The starting design is an antibody Fv directed at HypA, a hydrogenase and urease maturation factor from Helicobacter pylori. It has no reliable position on the target, so none of its residues can be assigned a contact. All structures and binding outcomes here are predictions from a modelled interface, not measurements.

Target sequence: MHEYSVVSSLIALCEEHAKKNQAHKIERVVVGIGERSAMDKSLFVSAFETFREESLVCKDAILDIVDEKVELECKDCSHVFKPNALDYGVCEKCHSKNVIITQGNEMRLLSLEMLAE

Starting design: VH: EVQLVQSGAEVKKPGASVKVSCKASGYTFSTYIIHWVRQAPGQGLEWIGGILPKLGTTKYRQKFQGRVTMTADTSTSTVYMELSSLRSEDTAVYYCARDGVFIVDVPMPIRLAVWGQGTLVTVSS VL: DVQVTQSPSSLSASVGDRVTITCRSSQSLSNSYGYNLLSWYLHKPGKAPQLLIYEASRRASGVPDRFSGSGSGTDFTLTISSLQPEDFATYYCMQSYDDIGTFGQGTKVEIK

Backbone model:
Amino acid sequence: MHEYSVVSSLIALCEEHAKKNQAHKIERVVVGIGERSAMDKSLFVSAFETFREESLVCKDAILDIVDEKVELECKDCSHVFKPNALDYGVCEKCHSKNVIITQGNEMRLLSLEMLAE
Amino acid sequence: EVQLVQSGAEVKKPGASVKVSCKASGYTFSTYIIHWVRQAPGQGLEWIGGILPKLGTTKYRQKFQGRVTMTADTSTSTVYMELSSLRSEDTAVYYCARDGVFIVDVPMPIRLAVWGQGTLVTVSS
Amino acid sequence: DVQVTQSPSSLSASVGDRVTITCRSSQSLSNSYGYNLLSWYLHKPGKAPQLLIYEASRRASGVPDRFSGSGSGTDFTLTISSLQPEDFATYYCMQSYDDIGTFGQGTKVEIK
């Protein structure tokens, strides 16, 4: 399952941050799920609830999800915009094809709430 | 232990600038927002702004926009708040405070869990 | 900026009293997660402020059970169930919607 692999990696990342910051517990994990990430939110939540039980620092963590919309940036004129359904991948201001996705195409860890002693 | 230690009291004349430092220890400096809050004599608490050291991004209350600059030096784990064009009403105790939320990518809501000891700034002619 | 208004500005109470302080926001403080971005702080002269409650109802570490927060949207309440001698202080709510902080004007709790 794609979501299971992503959640396993997410929990490992959370554990690494806890170790680096000498935290013994993570209370909340906030993730952004992009509208173009192909992520099933309910399966992601179910996977997180399953996998957190195997982590000493994450086992009581609350998962919060933020839905992230796609944003694009034109590298020629620095214009930031949302994709147009009729013309995707072209800057709406200067018509350049030098456009990148800056948000909305992946799952990412946004923040953690951690307890240190 | 998480600690925020601020620079000492300052006396300034109207029109001058002041730069208050806040040295952090006991945590990963670059990934927690440091906020600044002040209290003028007989007044309530007033949030000034905050900085995320990792990215150098800042947000300021509109009232202070144009007069305040916050910077971070990751090599010394120190945040600075500079307030220019000082007036007598800027006389206050200035606090730095660390957000309780670890930031990876996008800032989260303000939670002022750990505070510095405060720095008195007096503006008088 | 979002504005918050506390009520009352001051109150007198005796040890053991139940104290209620309200905070009203000019707009909803709910974020995209459904959490209310309102916190409560305690401040005594000569000391740094202390976080009591965050996200309207979550008690900060080390804060006694007699402190509780409630409310949602625009109307919020801090309750001290049985006032103790160390609780005489000034209390502030703070909104933090859109990463901009705004404190209320404060509520001074005095001994009767």

Binder residues are marked heavy or light and numbered sequentially along each chain. Each variant is made from, and compared with, the template, meaning the best design so far.

## Variant 1: heavy T28S, heavy F102Y, light Y35K

Heavy T28S removes a methyl group in CDR-H1, heavy F102Y adds a hydroxyl in CDR-H3, and light Y35K replaces a CDR-L1 aromatic ring with a flexible, positive side chain. Predicted binding stays put, as poor as at the start. The variant cannot be placed with confidence either, so there are no contacts to explain the result. The starting design remains the template.

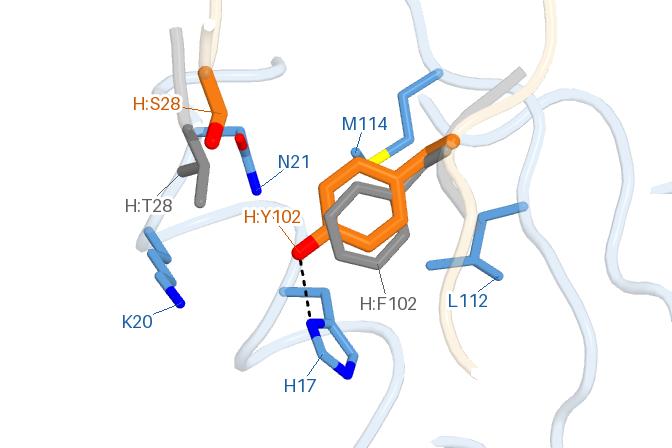
Heavy F102Y and heavy T28S, with old side chains in gray, new ones in orange, and target H17, K20, N21, L112 and M114 in blue. The close-ups each come from a single predicted structure, whose polar contacts are dashed; only those that persist from model to model count as bonds in the text.

## Variant 2: heavy V106E

Heavy V106E exchanges a small, branched hydrophobic residue in CDR-H3 for an acid. If tested, it is expected to come out level with the template. The pose remains uncertain, so a negative charge here is apparently not enough to seat the loop. The change is set aside.

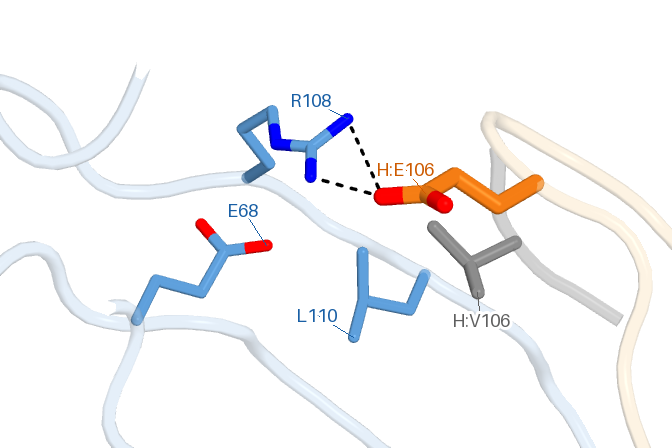
Heavy V106E with target E68, R108 and L110.

## Variant 3: heavy F102W

Heavy F102W enlarges a CDR-H3 aromatic side chain and gives it a ring NH that can donate a hydrogen bond. Applied to this binder, it is predicted to be neutral, leaving binding just as poor. Extra aromatic surface alone does not yield a dependable pose, and the template keeps its phenylalanine.

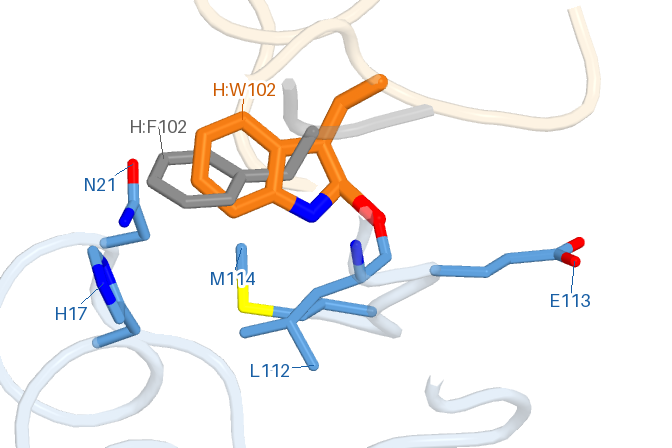
Heavy F102W with target H17, N21, L112, E113 and M114.

## Variant 4: light Y35E, light R58D

Light Y35E in CDR-L1 and light R58D in CDR-L2 make both loops more acidic, the latter by reversing a charge. Modelled binding after these changes is on par with that of the template. Neither acid has an identifiable partner, since the binder still lacks a settled position, and neither is kept.

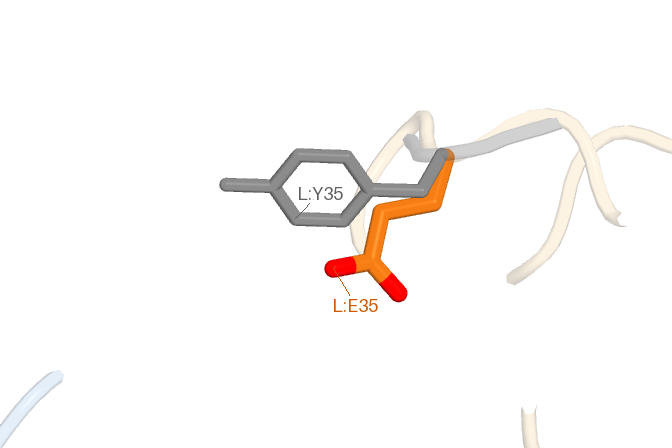
Light Y35E, with the old binder overlaid on the new pose and no target residue near enough to draw.

## Variant 5: heavy F102Y, light R58N

Heavy F102Y is now paired with light R58N, which replaces a long, positive side chain with a short, neutral amide. With this pair, binding holds steady at its poor level, per the model. The placement is again too uncertain to interpret, and the template is unchanged.

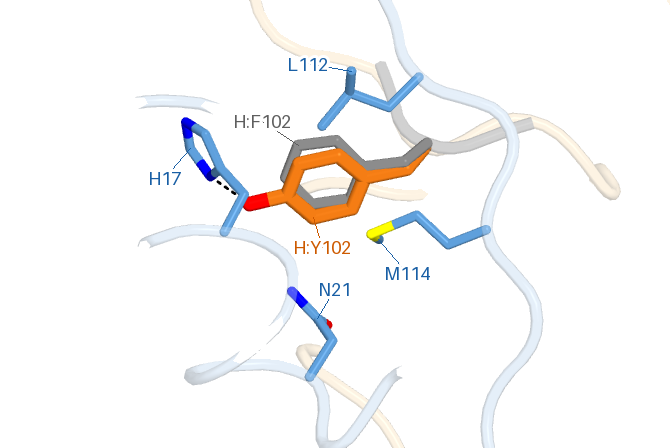
Heavy F102Y with target H17, N21, L112 and M114.

## Variant 6: heavy F102Y, light Y35I, light R58N

This variant combines heavy F102Y and light R58N with light Y35I, which keeps hydrophobic bulk in CDR-L1 but removes the ring and hydroxyl. What these changes do to predicted binding is leave it as is. No trustworthy interface emerges, and none of them is carried forward.

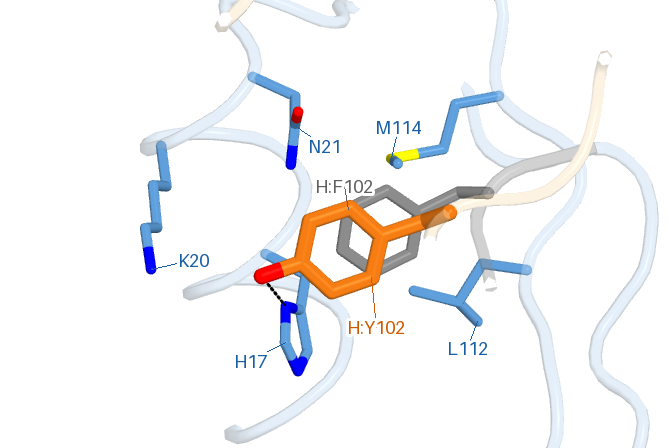
Heavy F102Y with target H17, K20, N21, L112 and M114.

## Variant 7: heavy Y27T, light Y33V, light Y35I

Heavy Y27T in CDR-H1, with light Y33V and light Y35I in CDR-L1, turns tyrosines into smaller, branched residues. Computed binding stays where it was, the pose stays unresolved, and the template stands. A tie between such poor designs says little about whether these tyrosines would matter in a formed interface.

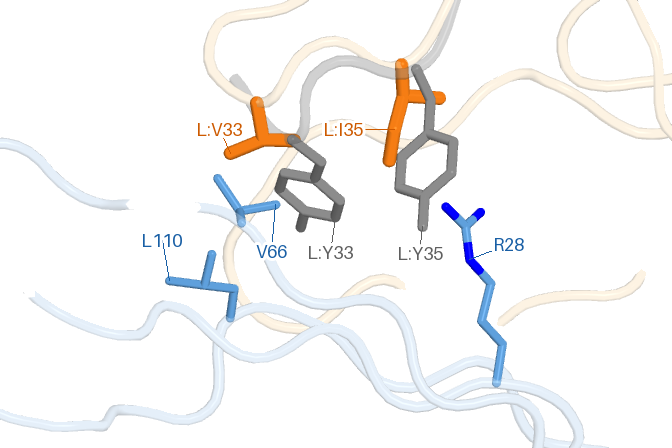
Light Y33V and light Y35I with target R28, V66 and L110, the old binder overlaid on the new pose.

## Variant 8: heavy V101S, heavy F102Y

Heavy V101S and heavy F102Y put hydroxyl groups on neighbouring CDR-H3 positions, neither of which has assignable contacts in the template. If tested, the pair is predicted to come out far ahead, and this variant becomes the template.

The binder now takes a defined pose. Heavy Y102 hydrogen bonds to target H17 and nestles against H17, N21, L112 and M114, where a helix meets a strand. Its backbone hydrogen bonds to target S111 and pairs with the backbone of L112. Heavy S101 only grazes target S111 and L112.

The tyrosine plausibly suits this mixed site, offering a ring to the hydrophobic residues and a hydroxyl to the histidine. Yet it gave no predicted gain in variants 1, 5 and 6. The serine may let the loop take the necessary shape, or the other changes in those variants may have cancelled a benefit. Neither change is tested alone, so the credit belongs to the pair.

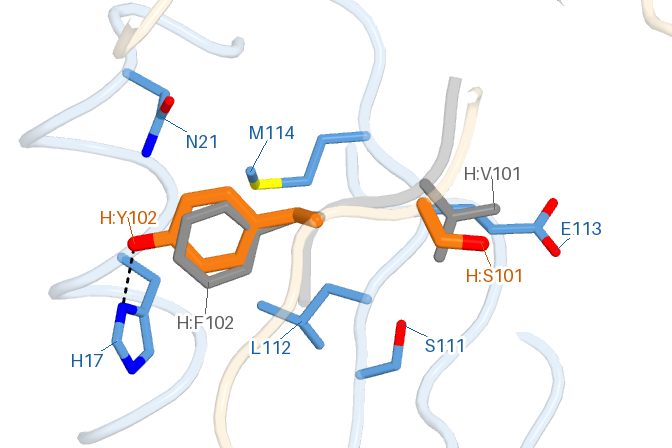
Heavy F102Y and heavy V101S with target H17, N21, S111, L112, E113 and M114.

## Variant 9: heavy Y102N, heavy D105M, light Y54G

Heavy Y102N removes the ring lying between the target's helix and strand. Heavy D105M replaces an acid that forms a salt bridge with target R108, touches L110 and pairs with its backbone. Light Y54G strips away a framework side chain that rests against target E113 and hydrogen bonds to it.

Applied together, these changes are predicted to be highly detrimental to binding. The binder loses its defined pose, probably because several anchors disappear at once, though their separate costs are unknown. The template is retained.

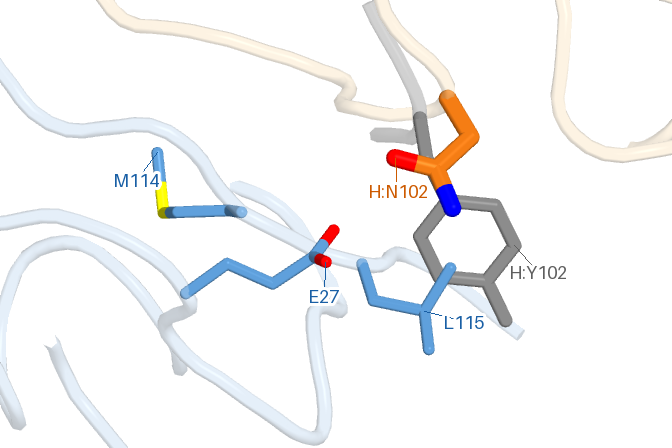
Heavy Y102N with target E27, M114 and L115, the old binder overlaid on the new pose.

## Variant 10: heavy R111K

Heavy R111K alters a CDR-H3 residue that lies against target E113 and forms a salt bridge with it. Predicted binding after the change is better than that of the template, and the lysine is carried forward.

Heavy K111 keeps both interactions with target E113 and also sits near the like charge of target R28. The contacts therefore do not explain the gain. Lysine's smaller charged tip may simply fit this spot more easily than arginine's broad guanidinium group.

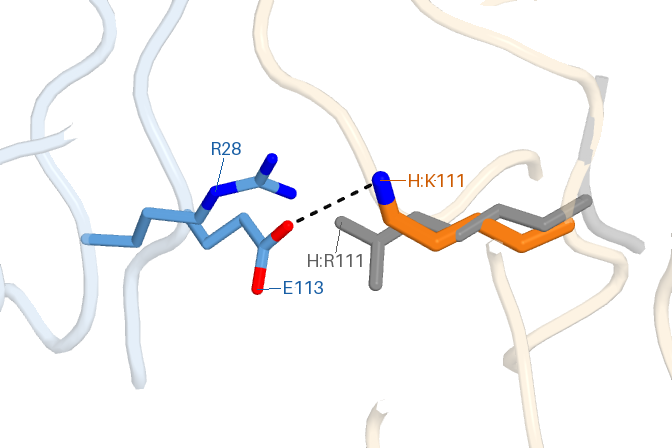
Heavy R111K with target R28 and E113.

## Variant 11: heavy T28S, heavy V106K, light S30L

Heavy T28S changes a residue that hydrogen bonds to the backbone of target K20 and, through side chain and backbone, to N21. Heavy V106K replaces a valine that leans on target L110 and pairs with its backbone. Light S30L alters a CDR-L1 residue with no consistent target contact. With these changes, binding rises, per the model, and all three enter the template.

Heavy K106 preserves the interactions with target L110 while adding a salt bridge to E68 and a hydrogen bond to Q103, although it approaches the positive R108. Heavy S28 retains only its backbone hydrogen bond to target N21, and light L30 still has no steady partner. Elsewhere, light Y35 gains a hydrogen bond to target R28.

The lysine is a plausible contributor, since its hydrocarbon stem can cover the leucine while its tip reaches polar partners. No variant isolates it, however.

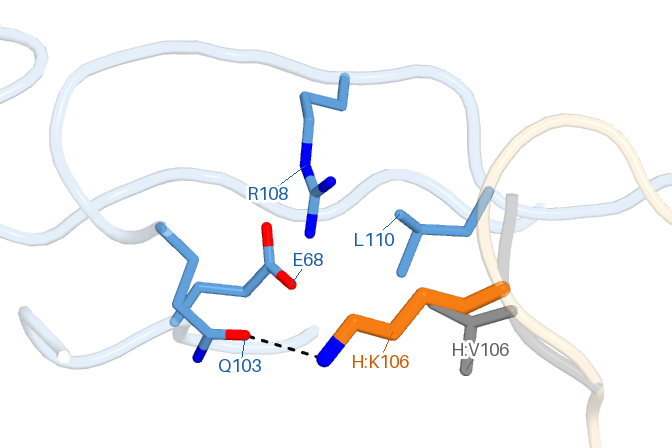
Heavy V106K with target E68, Q103, R108 and L110.

## Variant 12: heavy K106R

Heavy K106R keeps the positive charge at the position that contacts target E68, Q103 and L110. Its effect on computed binding is to leave it about as it is, so the lysine stays.

Heavy R106 holds on to target Q103 and L110 and remains near R108, but lacks the salt bridge to E68. Heavy S28 picks up contact with target N21. The tie suggests that this salt bridge is not essential, or that small adjustments make up for it.

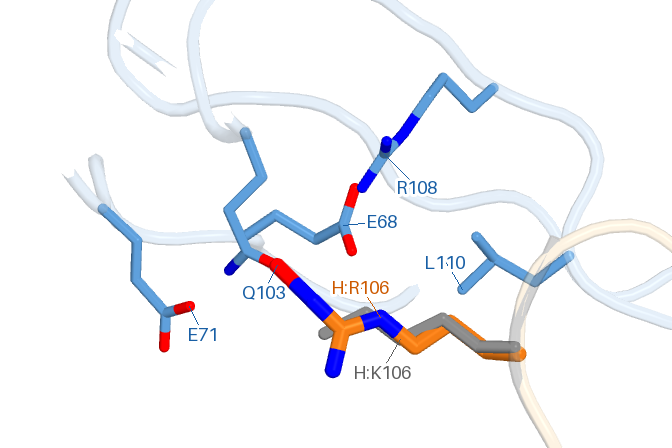
Heavy K106R with target E68, E71, Q103, R108 and L110.

## Variant 13: heavy G100K, light Y35R

Heavy G100K adds a long side chain where CDR-H3 only brushes target L112 and E113. Light Y35R replaces a tyrosine that hydrogen bonds to target R28 and rests on V66. Predicted binding stays roughly put, and neither change is adopted.

Heavy K100 lies against target E113 and forms salt bridges with E27 and E113. Light R35 gives up the tyrosine's contacts for a salt bridge to target D64, close to the positive R28. Light Y33 gains contact with target D64, and light R58 with target I62. Meanwhile, heavy Y102 loses its backbone hydrogen bond to target S111, and heavy K106 no longer bonds to target Q103 or sits near R108.

Gains and losses may cancel. Exposed salt bridges also often contribute little, because their charges must shed water to pair.

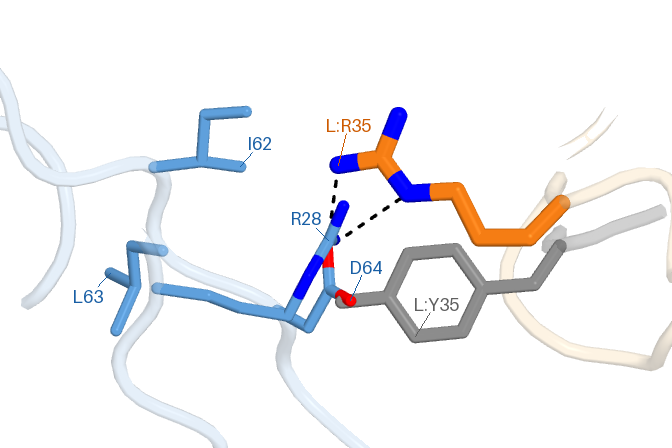
Light Y35R with target R28, I62, L63 and D64, the old binder overlaid on the new pose.

## Variant 14: heavy M108I, light Y54R

Heavy M108I puts a shorter, branched side chain in place of a CDR-H3 methionine that spans target V30, L110 and S111. Light Y54R replaces the tyrosine that touches and hydrogen bonds to target E113. If tested, the pair is expected to fall far behind the template, which is kept.

Heavy I108 reaches only target V30. Light R54 forms a salt bridge with target E113 but brings another positive charge near R28. Farther away, heavy V104 loses its packing against target L110, and heavy Y102 its backbone bond to target S111. Heavy S28 trades its backbone bond to target N21 for a side-chain bond and packing, and heavy Y102 also gains a hydrogen bond there.

Poorer hydrophobic coverage, crowded positive charge or both could be responsible; this variant cannot separate them.

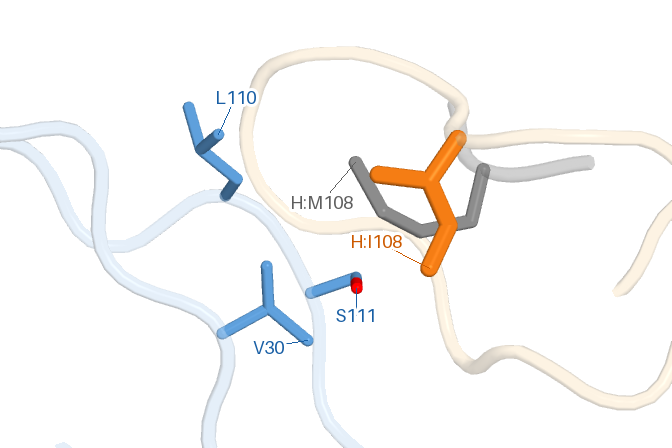
Heavy M108I with target V30, L110 and S111.

## Variant 15: heavy K106Y, light Y33V, light S61H

Heavy K106Y replaces the lysine that reaches past target L110 to E68 and Q103. Light Y33V shrinks a tyrosine that covers target V66, E68 and L110 and hydrogen bonds to E68. Light S61H enlarges a CDR-L2 residue that hydrogen bonds to target E27. Applied to the template, the set is predicted to be strongly detrimental to binding, and it is dropped.

Heavy Y106 keeps only the packing and backbone pairing with target L110, and light V33 touches only target V66. Light H61 maintains the bond to target E27 and adds contact with L115. Heavy M108 loses target L110, while light Y35 loses target R28 and V66.

The likely cost is that target E68 loses these polar partners while the hydrophobic patch beside it is partly uncovered. No single change can be assigned the blame.

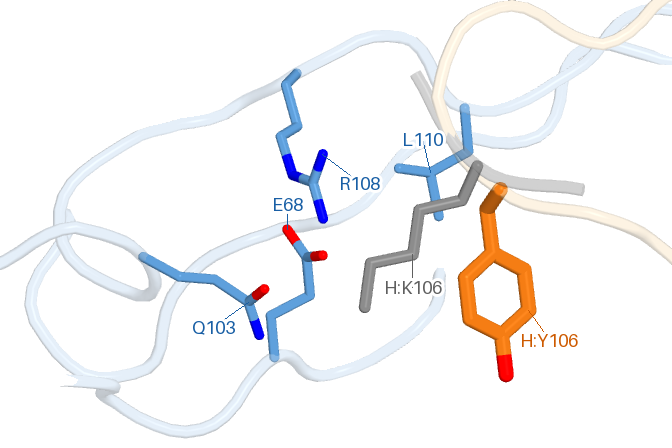
Heavy K106Y with target E68, Q103, R108 and L110.

## The final design and what HypA asks of a binder

The best design is variant 11, which carries heavy T28S, V101S, F102Y, V106K and R111K, together with light S30L. It has a confidently modelled interface and is predicted to bind far better than the start.

Final design: VH: EVQLVQSGAEVKKPGASVKVSCKASGYSFSTYIIHWVRQAPGQGLEWIGGILPKLGTTKYRQKFQGRVTMTADTSTSTVYMELSSLRSEDTAVYYCARDGSYIVDKPMPIKLAVWGQGTLVTVSS VL: DVQVTQSPSSLSASVGDRVTITCRSSQSLLNSYGYNLLSWYLHKPGKAPQLLIYEASRRASGVPDRFSGSGSGTDFTLTISSLQPEDFATYYCMQSYDDIGTFGQGTKVEIK

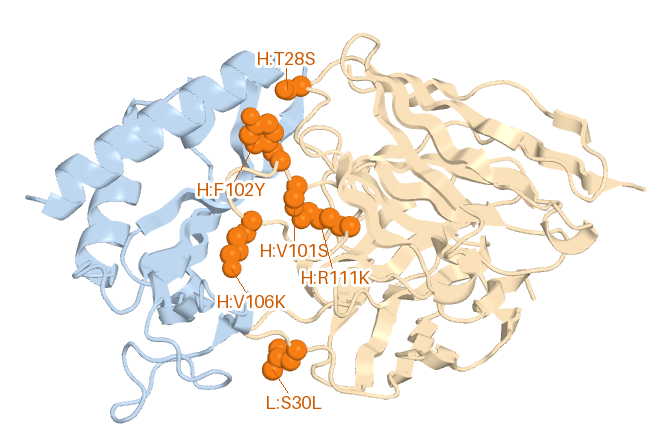
The whole final complex, with the target in pale blue, the binder in pale orange and side chains that differ from the start as orange spheres.

The predictions favor a CDR-H3 that runs along the target strand, pairing backbone to backbone through heavy Y102 with target L112, and through heavy V104, D105 and K106 with target L110. They favor tyrosine at heavy 102, beside target H17, together with serine at heavy 101. Hydrophobic coverage around target V30, V66 and L110 comes from heavy V104, the flexible heavy M108 and the rings of light Y33 and Y35.

Around this core, the favored side chains match the local charges. Heavy D105 faces target R108, lysine or arginine serves at heavy 106, and lysine is preferred to arginine at heavy 111, opposite target E113. Light E55 and R58 form salt bridges with target R28 and D64, respectively, while light Y54 and S61 hydrogen bond to target E113 and E27.

The predictions argue against combinations that remove the tyrosines at heavy 102, light 33 or light 54 while disturbing CDR-H3 contacts, although none of those losses is isolated. They also give no support to adding salt bridges at the expense of existing packing and backbone hydrogen bonds, especially by swapping a tyrosine for arginine beside target R28.